A minibinder against a HEAT repeat protein

Our starting design is a 92-residue minibinder that lays the edge of its sheet along a strand of the target and rests two helices on the target's helical surface. The target is a HEAT repeat domain-containing protein from unclassified Elusimicrobiota, or possibly one domain of it.

Target: MQIKIPKFMMKKGVVIRVNPKPLDSAAPQQPEKPKTSQEDDLRKKSTPALIDSLNDNDPFIRSVAAEVLGRLKEKVAVDELIAALKDHSKHVREKAAIALGHIGDKSAVPALIESLNDESEEVRVTVAGVLGHLHDKMAVPALIQALSDPSPLARMKAAISLGIIKDPAAVTPLFNTLKDENELVRKYACEALGNIGRPAVPALLLALRDDRVRAHAAQSLIKIK

Starting design: GTIEFEESLGKFKLSIRVTRGRVVVTVIETDDNGKRMQYTVDVEWDPNEGDERDNTKYAIFIIRRVFIELLGNVDVLLLLVSALIYVMEELQ

Here is the predicted structure of the unmutated complex.
Amino acid sequence: MQIKIPKFMMKKGVVIRVNPKPLDSAAPQQPEKPKTSQEDDLRKKSTPALIDSLNDNDPFIRSVAAEVLGRLKEKVAVDELIAALKDHSKHVREKAAIALGHIGDKSAVPALIESLNDESEEVRVTVAGVLGHLHDKMAVPALIQALSDPSPLARMKAAISLGIIKDPAAVTPLFNTLKDENELVRKYACEALGNIGRPAVPALLLALRDDRVRAHAAQSLIKIK
Amino acid sequence: GTIEFEESLGKFKLSIRVTRGRVVVTVIETDDNGKRMQYTVDVEWDPNEGDERDNTKYAIFIIRRVFIELLGNVDVLLLLVSALIYVMEELQ
Repeated sequence: MQIKIPKFMMKKGVVIRVNPKPLDSAAPQQPEKPKTSQEDDLRKKSTPALIDSLNDNDPFIRSVAAEVLGRLKEKVAVDELIAALKDHSKHVREKAAIALGHIGDKSAVPALIESLNDESEEVRVTVAGVLGHLHDKMAVPALIQALSDPSPLARMKAAISLGIIKDPAAVTPLFNTLKDENELVRKYACEALGNIGRPAVPALLLALRDDRVRAHAAQSLIKIK
Repeated sequence: GTIEFEESLGKFKLSIRVTRGRVVVTVIETDDNGKRMQYTVDVEWDPNEGDERDNTKYAIFIIRRVFIELLGNVDVLLLLVSALIYVMEELQ
């Protein structure tokens, strides 16, 4: 297992040991308190501390706080995570986007749309995927623009996400993306057309004439009912 | 001195021990059949380098990151946040 550690901790002679092992002891006593009540008590203390950690001076601490808030699905942290989309650290911005995707609150969609213009390729790729996961048609015009991103990974992720959202407005832009220089971008644009379904059939029929995507177009047409 | 804390949530029991230059977290998972699995994460550093309170905080965040990869379990993550709150109050 590889664990990413801040470089300053590596300079301090940090040693990390991880030791999983089974125990041969007798069956443990069950907790008396219901898990739901105990979990609520822990969240009452933990959530404010995690939100405060989003403002820590150290980007490692901010990024771990964002990741934990997302995994806990803490909806009360959505505004703070939206603010973290503008963090100086690209790692914090990426973790904030992922966390907003885990939480699933569509109120974050406008801020995530703005993050499609992030200077970092990794953030743009992640945000394009998160917008697909959130499945809000508000993102469709911005994802269409992302089909022209300088990064082939971002173009690919935008195509995938447009196929997940299934808005027919994406058919013509995805058809134009079948001319992309990158083979994977062409493949996923064609798959996205198939996922959109019947509105994409005329575009997929035209795509059969293009040797570079003919097999993908045929496969997408077979899957449309 | 030594700071010790333990707490349980669901099928997990978390224990943390903090000494100068070292943090050890132990998580014990008990399944429905009573079978137990122990996970120990031990972080050491040179106690003469940097601020001890800051290093302890960073060690616990490293341990959080380790447990995300090792178990990825919400209950364990909540227990780790609770442990940090306790430890940082004791270090004041």

The binder's fourth strand, Arg36 to Glu44, pairs with target residues Val15 to Leu23. Its first helix covers the target's Phe60, Ile61 and Val64, and its second lies against the target's Glu39, Leu50 and Leu72. All structures and binding effects here are computed, and none has been tested experimentally. Replacements are always in the binder, and each candidate is compared with the working design, the best so far.

1. Is the interaction likely to be reinforced by Leu9→Ile? No, it is likely to be severely undermined. Leu9, on the first strand, rests against the target's Gln38, Glu39 and Leu42, but with isoleucine no reliable complex emerges. The two are equally hydrophobic, so branching nearer the backbone may spoil the fit.

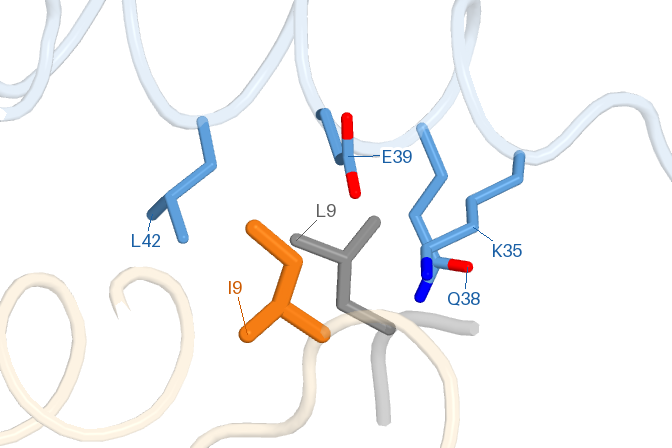
Leu9→Ile beside target Gln38, Glu39 and Leu42, with the old side chain gray, the new one orange and target residues blue. In every panel, a dashed line is a polar contact in that particular model; a bond that most other predictions lack is treated as absent in the text.

2. Does Glu44→Thr/Tyr58→Arg make a better or a worse binder? Neither; it is predicted to stay comparable, and we keep the starting design. Thr44 preserves the backbone pairing but gives up a salt bridge to the target's Arg17. In the first helix, Arg58 trades tyrosine's packing on target Phe8, Met9 and Ile61 for contact with Lys11 and Phe60, and turns a hydrogen bond with target Asp58 into a salt bridge. Gains and losses may cancel.

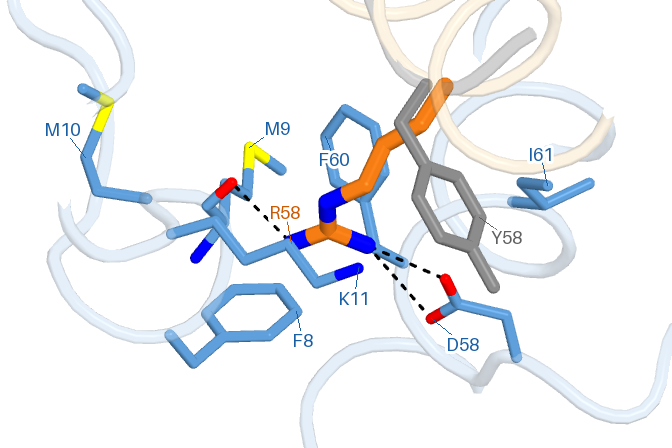
Tyr58→Arg among target Phe8, Met9, Lys11, Asp58 and Phe60.

3. Does Ser8→Arg/Trp45→Tyr/Arg65→Tyr reduce the binder's hold? Yes, the predicted hold is reduced. Position 8 keeps its backbone hydrogen bond, and loop position 45 only grazes the target either way. Tyr65 leaves arginine's salt bridge with target Glu67 to lie against target Ile5, Pro6 and Met9. That lost charge pair is a plausible cost.

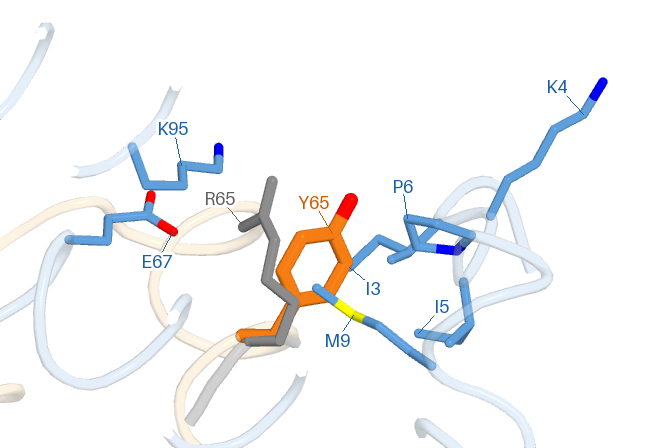
Arg65→Tyr with target Ile5, Pro6, Met9 and Glu67.

4. What is the verdict on Arg22→Asp/Gln38→Tyr/Glu44→Arg? Strongly detrimental, in the prediction. Asp22 might relieve repulsion from the target's Arg17, but Arg44 puts a positive charge where glutamate paired with that same residue. Tyr38 adds bulk beside target Leu23. With no dependable pose, we cannot separate these effects.

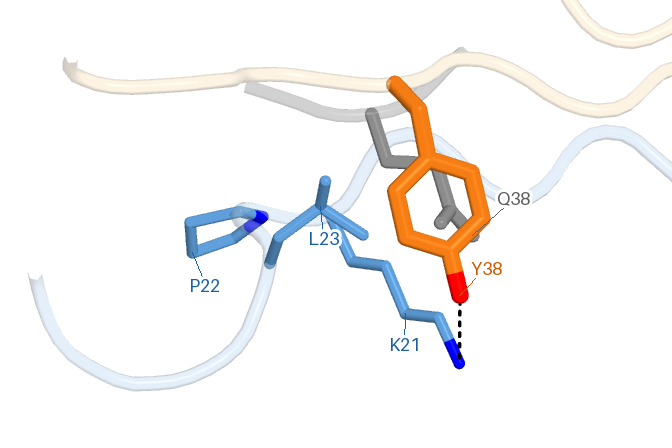
Gln38→Tyr near target Lys21, Pro22 and Leu23.

5. Is Thr40→Gln/Val43→Lys likely to strengthen the interaction? No, it is likely to weaken it greatly, and the model finds no convincing arrangement. In the working design, Thr40 pairs with the backbone of target Asn19 and Val43 touches target Ile16. Both old side chains favor strands, and lysine may bring charge into a greasy contact.

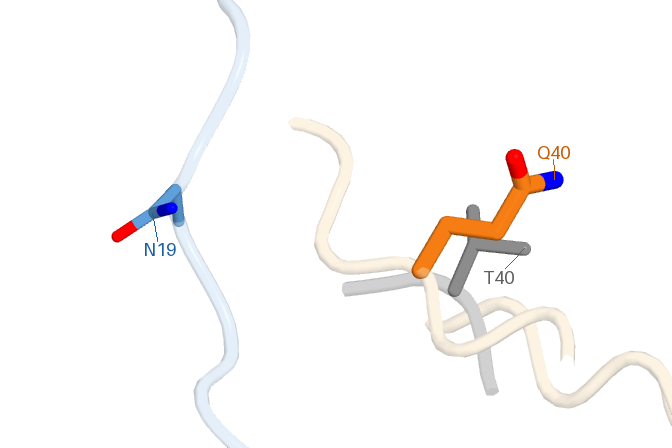
Thr40→Gln beside target Asn19.

6. Would you expect a better or a worse binder from Gln38→Glu/Ile68→Thr/Val81→Leu? A far worse one, by prediction. Gln38 pairs with target Lys21, Ile68 leans on target Glu67 and Arg71, and Val81 meets target Ser46 and Leu50. Less hydrophobic surface at 68 or crowding at 81 could matter, but no trustworthy complex remains to show us.

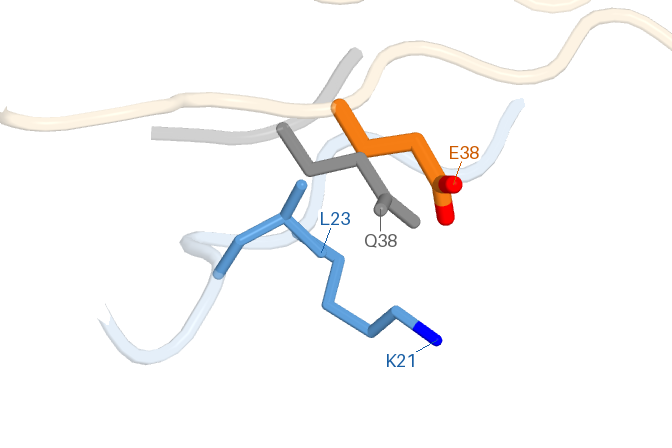
Gln38→Glu beside target Lys21 and Leu23.

7. Does Ile16→Met loosen the hold? Yes, the modeled hold is drastically reduced. This second-strand residue has no steady contact with the target, yet changing it leaves the pose uncertain. Perhaps isoleucine supports the binder's own sheet better than flexible methionine does.

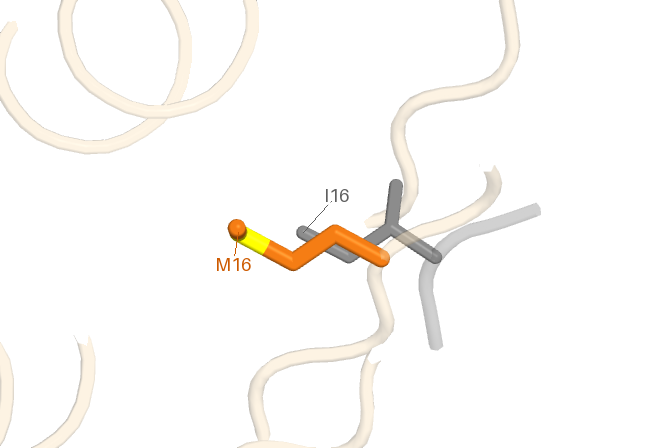
Ile16→Met, with no target residue close enough to draw.

8. How should we judge Tyr39→Phe/Glu44→Pro/Leu77→Met? As strongly detrimental to predicted binding. Phe39 still touches target Pro20, and Met77 still touches target Arg71. Proline, however, has no amide hydrogen, and position 44 loses its backbone bond to target Val15 along with its salt bridge. The backbone bonds of binder Thr40 and Asp42 also disappear, suggesting that the paired strands peel apart.

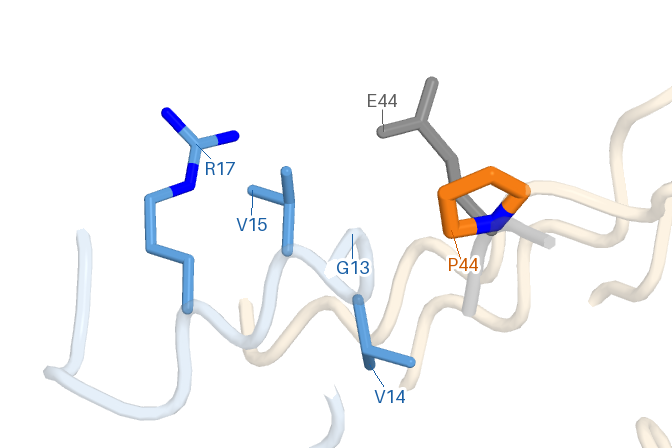
Glu44→Pro with target Gly13, Val14, Val15 and Arg17.

9. Is the interaction likely to gain from Arg36→Gln/Ile68→Thr/Leu78→His? No, it is likely to suffer badly. Gln36 keeps the strand pairing but drops a hydrogen bond to target Ser25, and Thr68 scarcely reaches target Arg71. His78 hydrogen-bonds to target Ser46 while giving up leucine's packing on target Glu39 and Arg43. A new polar bond may be poor compensation for lost packing on both helices.

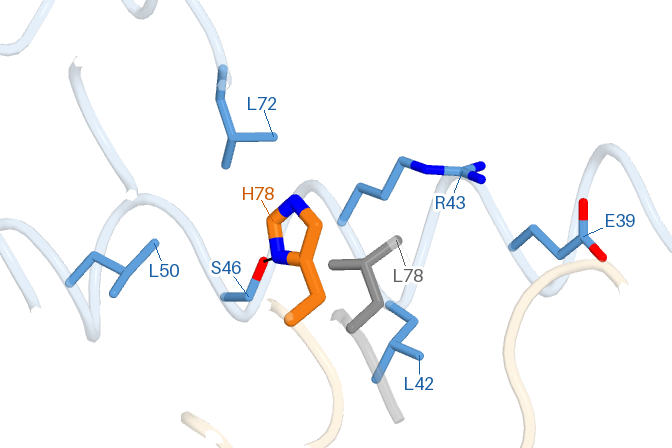
Leu78→His among target Glu39, Arg43, Ser46 and Leu72.

10. Does Arg36→Phe/Val81→Tyr give us a better or a worse binder? A worse binder, as modeled. Phe36 stays against target Leu23 but cannot hydrogen-bond to Ser25. Tyr81 gains hydrogen bonds to target Ala49 and Ser53, yet the whole binder shifts, perhaps because the ring needs more room than valine.

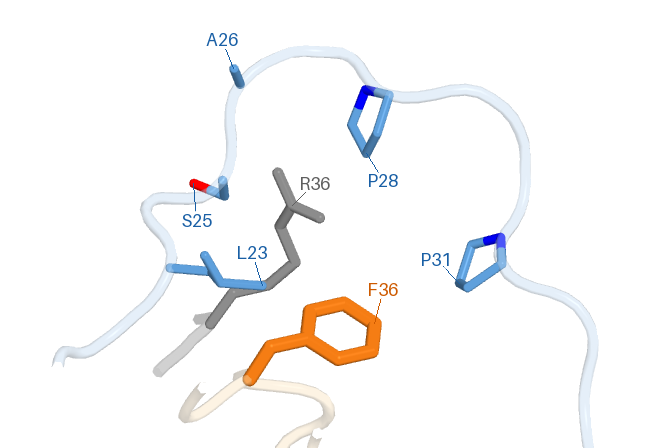
Arg36→Phe near target Leu23, Ser25 and Ala26.

11. Is the hold reduced by Tyr58→Arg/Ile62→Val/Val74→Pro? Yes, it is predicted to weaken. Arg58 again pairs with target Asp58. Val62 retains target Ile16 but loses isoleucine's reach to Ile5, Met9 and Phe60, while Pro74, in the second helix, draws away from target Leu72. Thinner hydrophobic packing is a reasonable suspect.

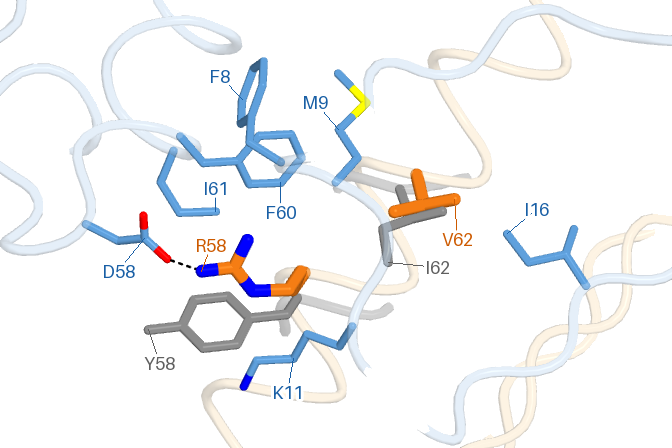
Tyr58→Arg/Ile62→Val with target Met9, Ile16, Asp58 and Phe60.

12. Your verdict on Arg36→Leu/Met37→Trp/Glu49→Tyr? Highly detrimental, says the model, which cannot place the binder with confidence. Leucine removes arginine's hydrogen-bonding group, and tryptophan may crowd the spot where Met37 lies along target Pro20 to Pro22. Glu49, in a loop, only brushed target Lys12.

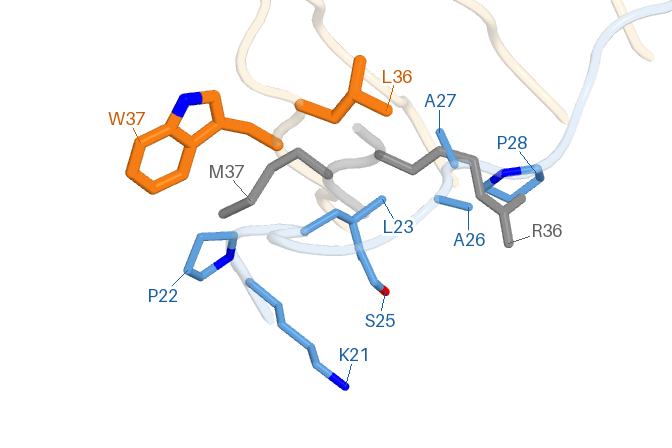
Arg36→Leu/Met37→Trp along target Lys21, Pro22, Leu23 and Ser25.

13. Is Gly10→Ile/Gly34→Ile/Asn55→Trp likely to reinforce the interaction? No, it is likely to undermine it severely, leaving no credible pose. Both glycines sit at the fringe of the interface and may allow backbone bends that isoleucine resists. Trp55 puts a large ring where asparagine, in the first helix, hydrogen-bonded to target Lys12.

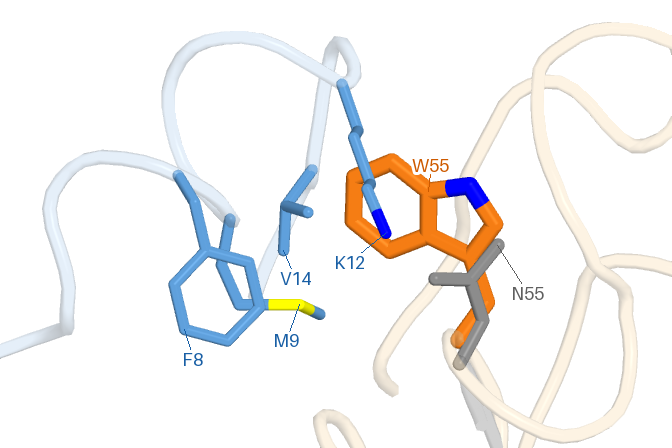
Asn55→Trp, laid onto the working design's pose, near target Phe8, Met9, Lys12 and Val14.

14. Better or worse with Val25→Ala/Tyr58→Arg? Better, by prediction, and this candidate becomes the working design. Position 25, on the third strand, makes no steady target contact before or after. Arg58 forms its salt bridge with target Asp58, hydrogen-bonds to the backbone of target Met9 and lies against Phe60. This time Glu44 and Ile62 are intact, which may let arginine pay off, although Ala25 could contribute from within the fold.

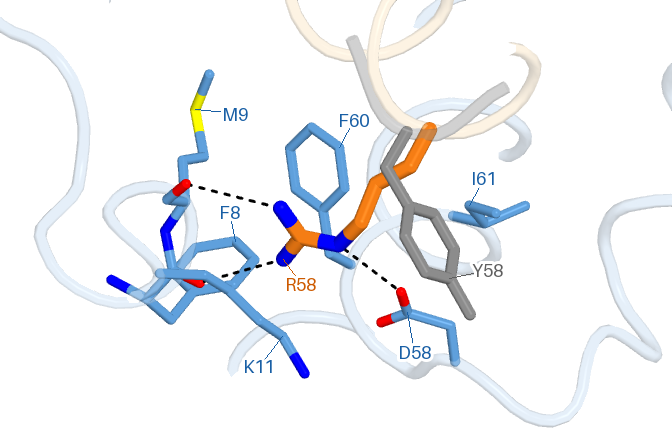
Tyr58→Arg with target Met9, Lys11, Asp58 and Phe60.

15. Does Leu84→Tyr reduce the hold? No, the predicted hold becomes firmer, and we carry it forward. Neither side chain at this second-helix position steadily touches the target. Elsewhere, binder Arg36 gains a hydrogen bond to the backbone of target Asp24, but the contacts do not explain the improvement.

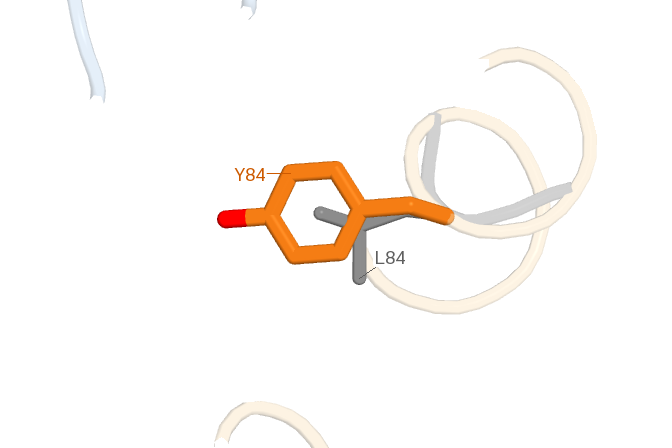
Leu84→Tyr, with no target residue near enough to show.

16. And the verdict on Arg64→Ile/Glu69→Asp/Tyr86→Thr? Beneficial in the model, so all three join the working design. Ile64 keeps arginine's contact with target Val64, and its uncharged side chain plausibly suits that nonpolar partner. The shorter Asp69 nearly lets go of target Ile3, and position 86 stays off the interface. Binder Phe61 now also reaches target Ala65. We cannot credit any one replacement.

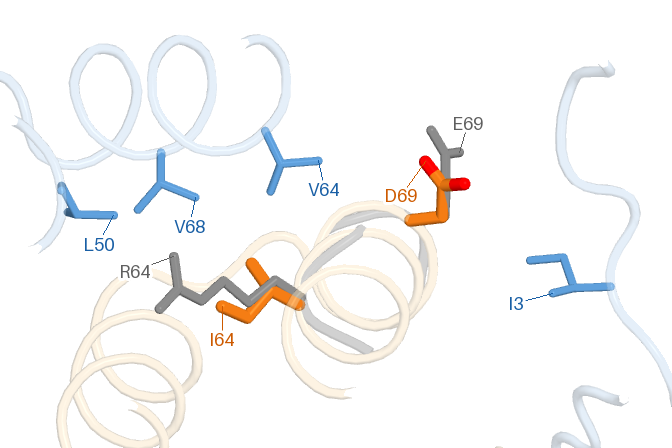
Arg64→Ile/Glu69→Asp with target Ile3, Leu50, Val64 and Val68.

17. Is the interaction likely to be reinforced by Met37→Pro/Asp75→Leu/Ser82→Thr? No, it is likely left about as it is, and the working design stands. Pro37 surrenders most of methionine's packing, and neighboring Arg36 loses its backbone pairing. Leu75 removes both a salt bridge to target Lys35 and a like-charge encounter with target Glu39, which it now rests against. Thr82 settles on target Leu42. Better helix packing may offset a looser strand end.

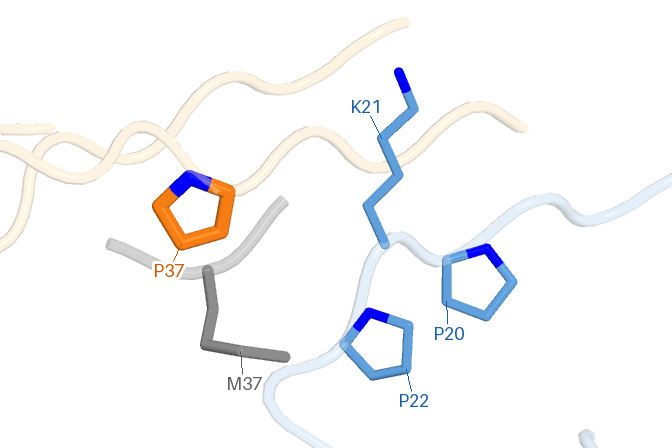
Met37→Pro beside target Pro20, Lys21 and Pro22.

18. Does Gln38→Leu make a better or a worse binder? Neither; predicted binding stays comparable, and we keep glutamine. Leucine preserves the backbone bond to target Lys21 and the contact with target Leu23, adding some packing on Lys21. Glutamine's amide therefore seems dispensable here.

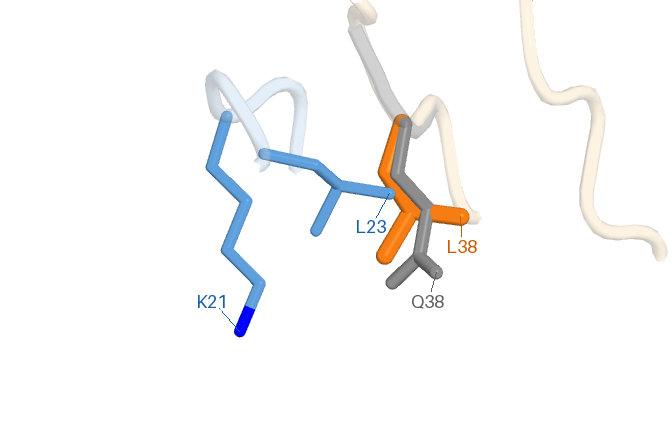
Gln38→Leu beside target Lys21 and Leu23.

The best design is candidate 16, carrying Val25→Ala/Tyr58→Arg/Arg64→Ile/Glu69→Asp/Leu84→Tyr/Tyr86→Thr. It is predicted to bind far better than the starting design, with a confidently modeled interface.

Final design: GTIEFEESLGKFKLSIRVTRGRVVATVIETDDNGKRMQYTVDVEWDPNEGDERDNTKRAIFIIIRVFIDLLGNVDVLLLLVSAYITVMEELQ

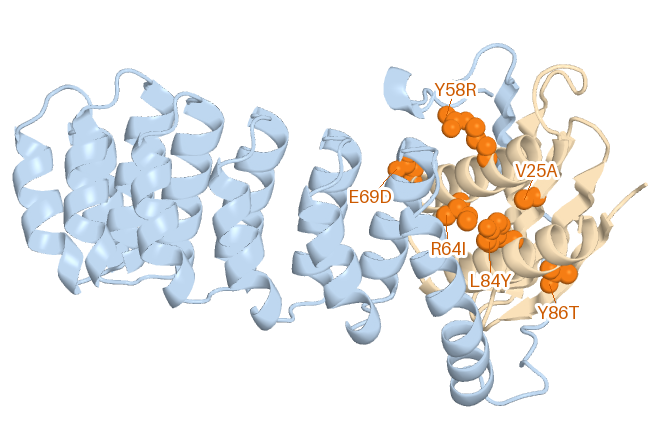
The final complex, with the target pale blue, the binder pale orange and side chains that differ from the start as orange spheres.

So what does this target want? The predictions favor a binder strand paired along target Val15 to Leu23, with hydrophobic Val41 and Val43, acidic Asp42 and Glu44 facing target Arg17, and a hydrogen-bonding Arg36. On the binder's first helix, they favor nonpolar side chains at 61, 62, 64 and 68, with arginines at 58 and 65 to meet target Asp58 and Glu67. On the second, they favor Val74, Leu78 and a compact Val81. Much of this rests on grouped replacements, whereas single changes support Leu9, Ile16 and Tyr84, the last two without steady target contact.

The modeled results advise against proline at binder position 44, positive charge at 43 or 44, smaller or more polar side chains at the helices' hydrophobic contacts, and extra bulk at 81 or at glycines 10 and 34.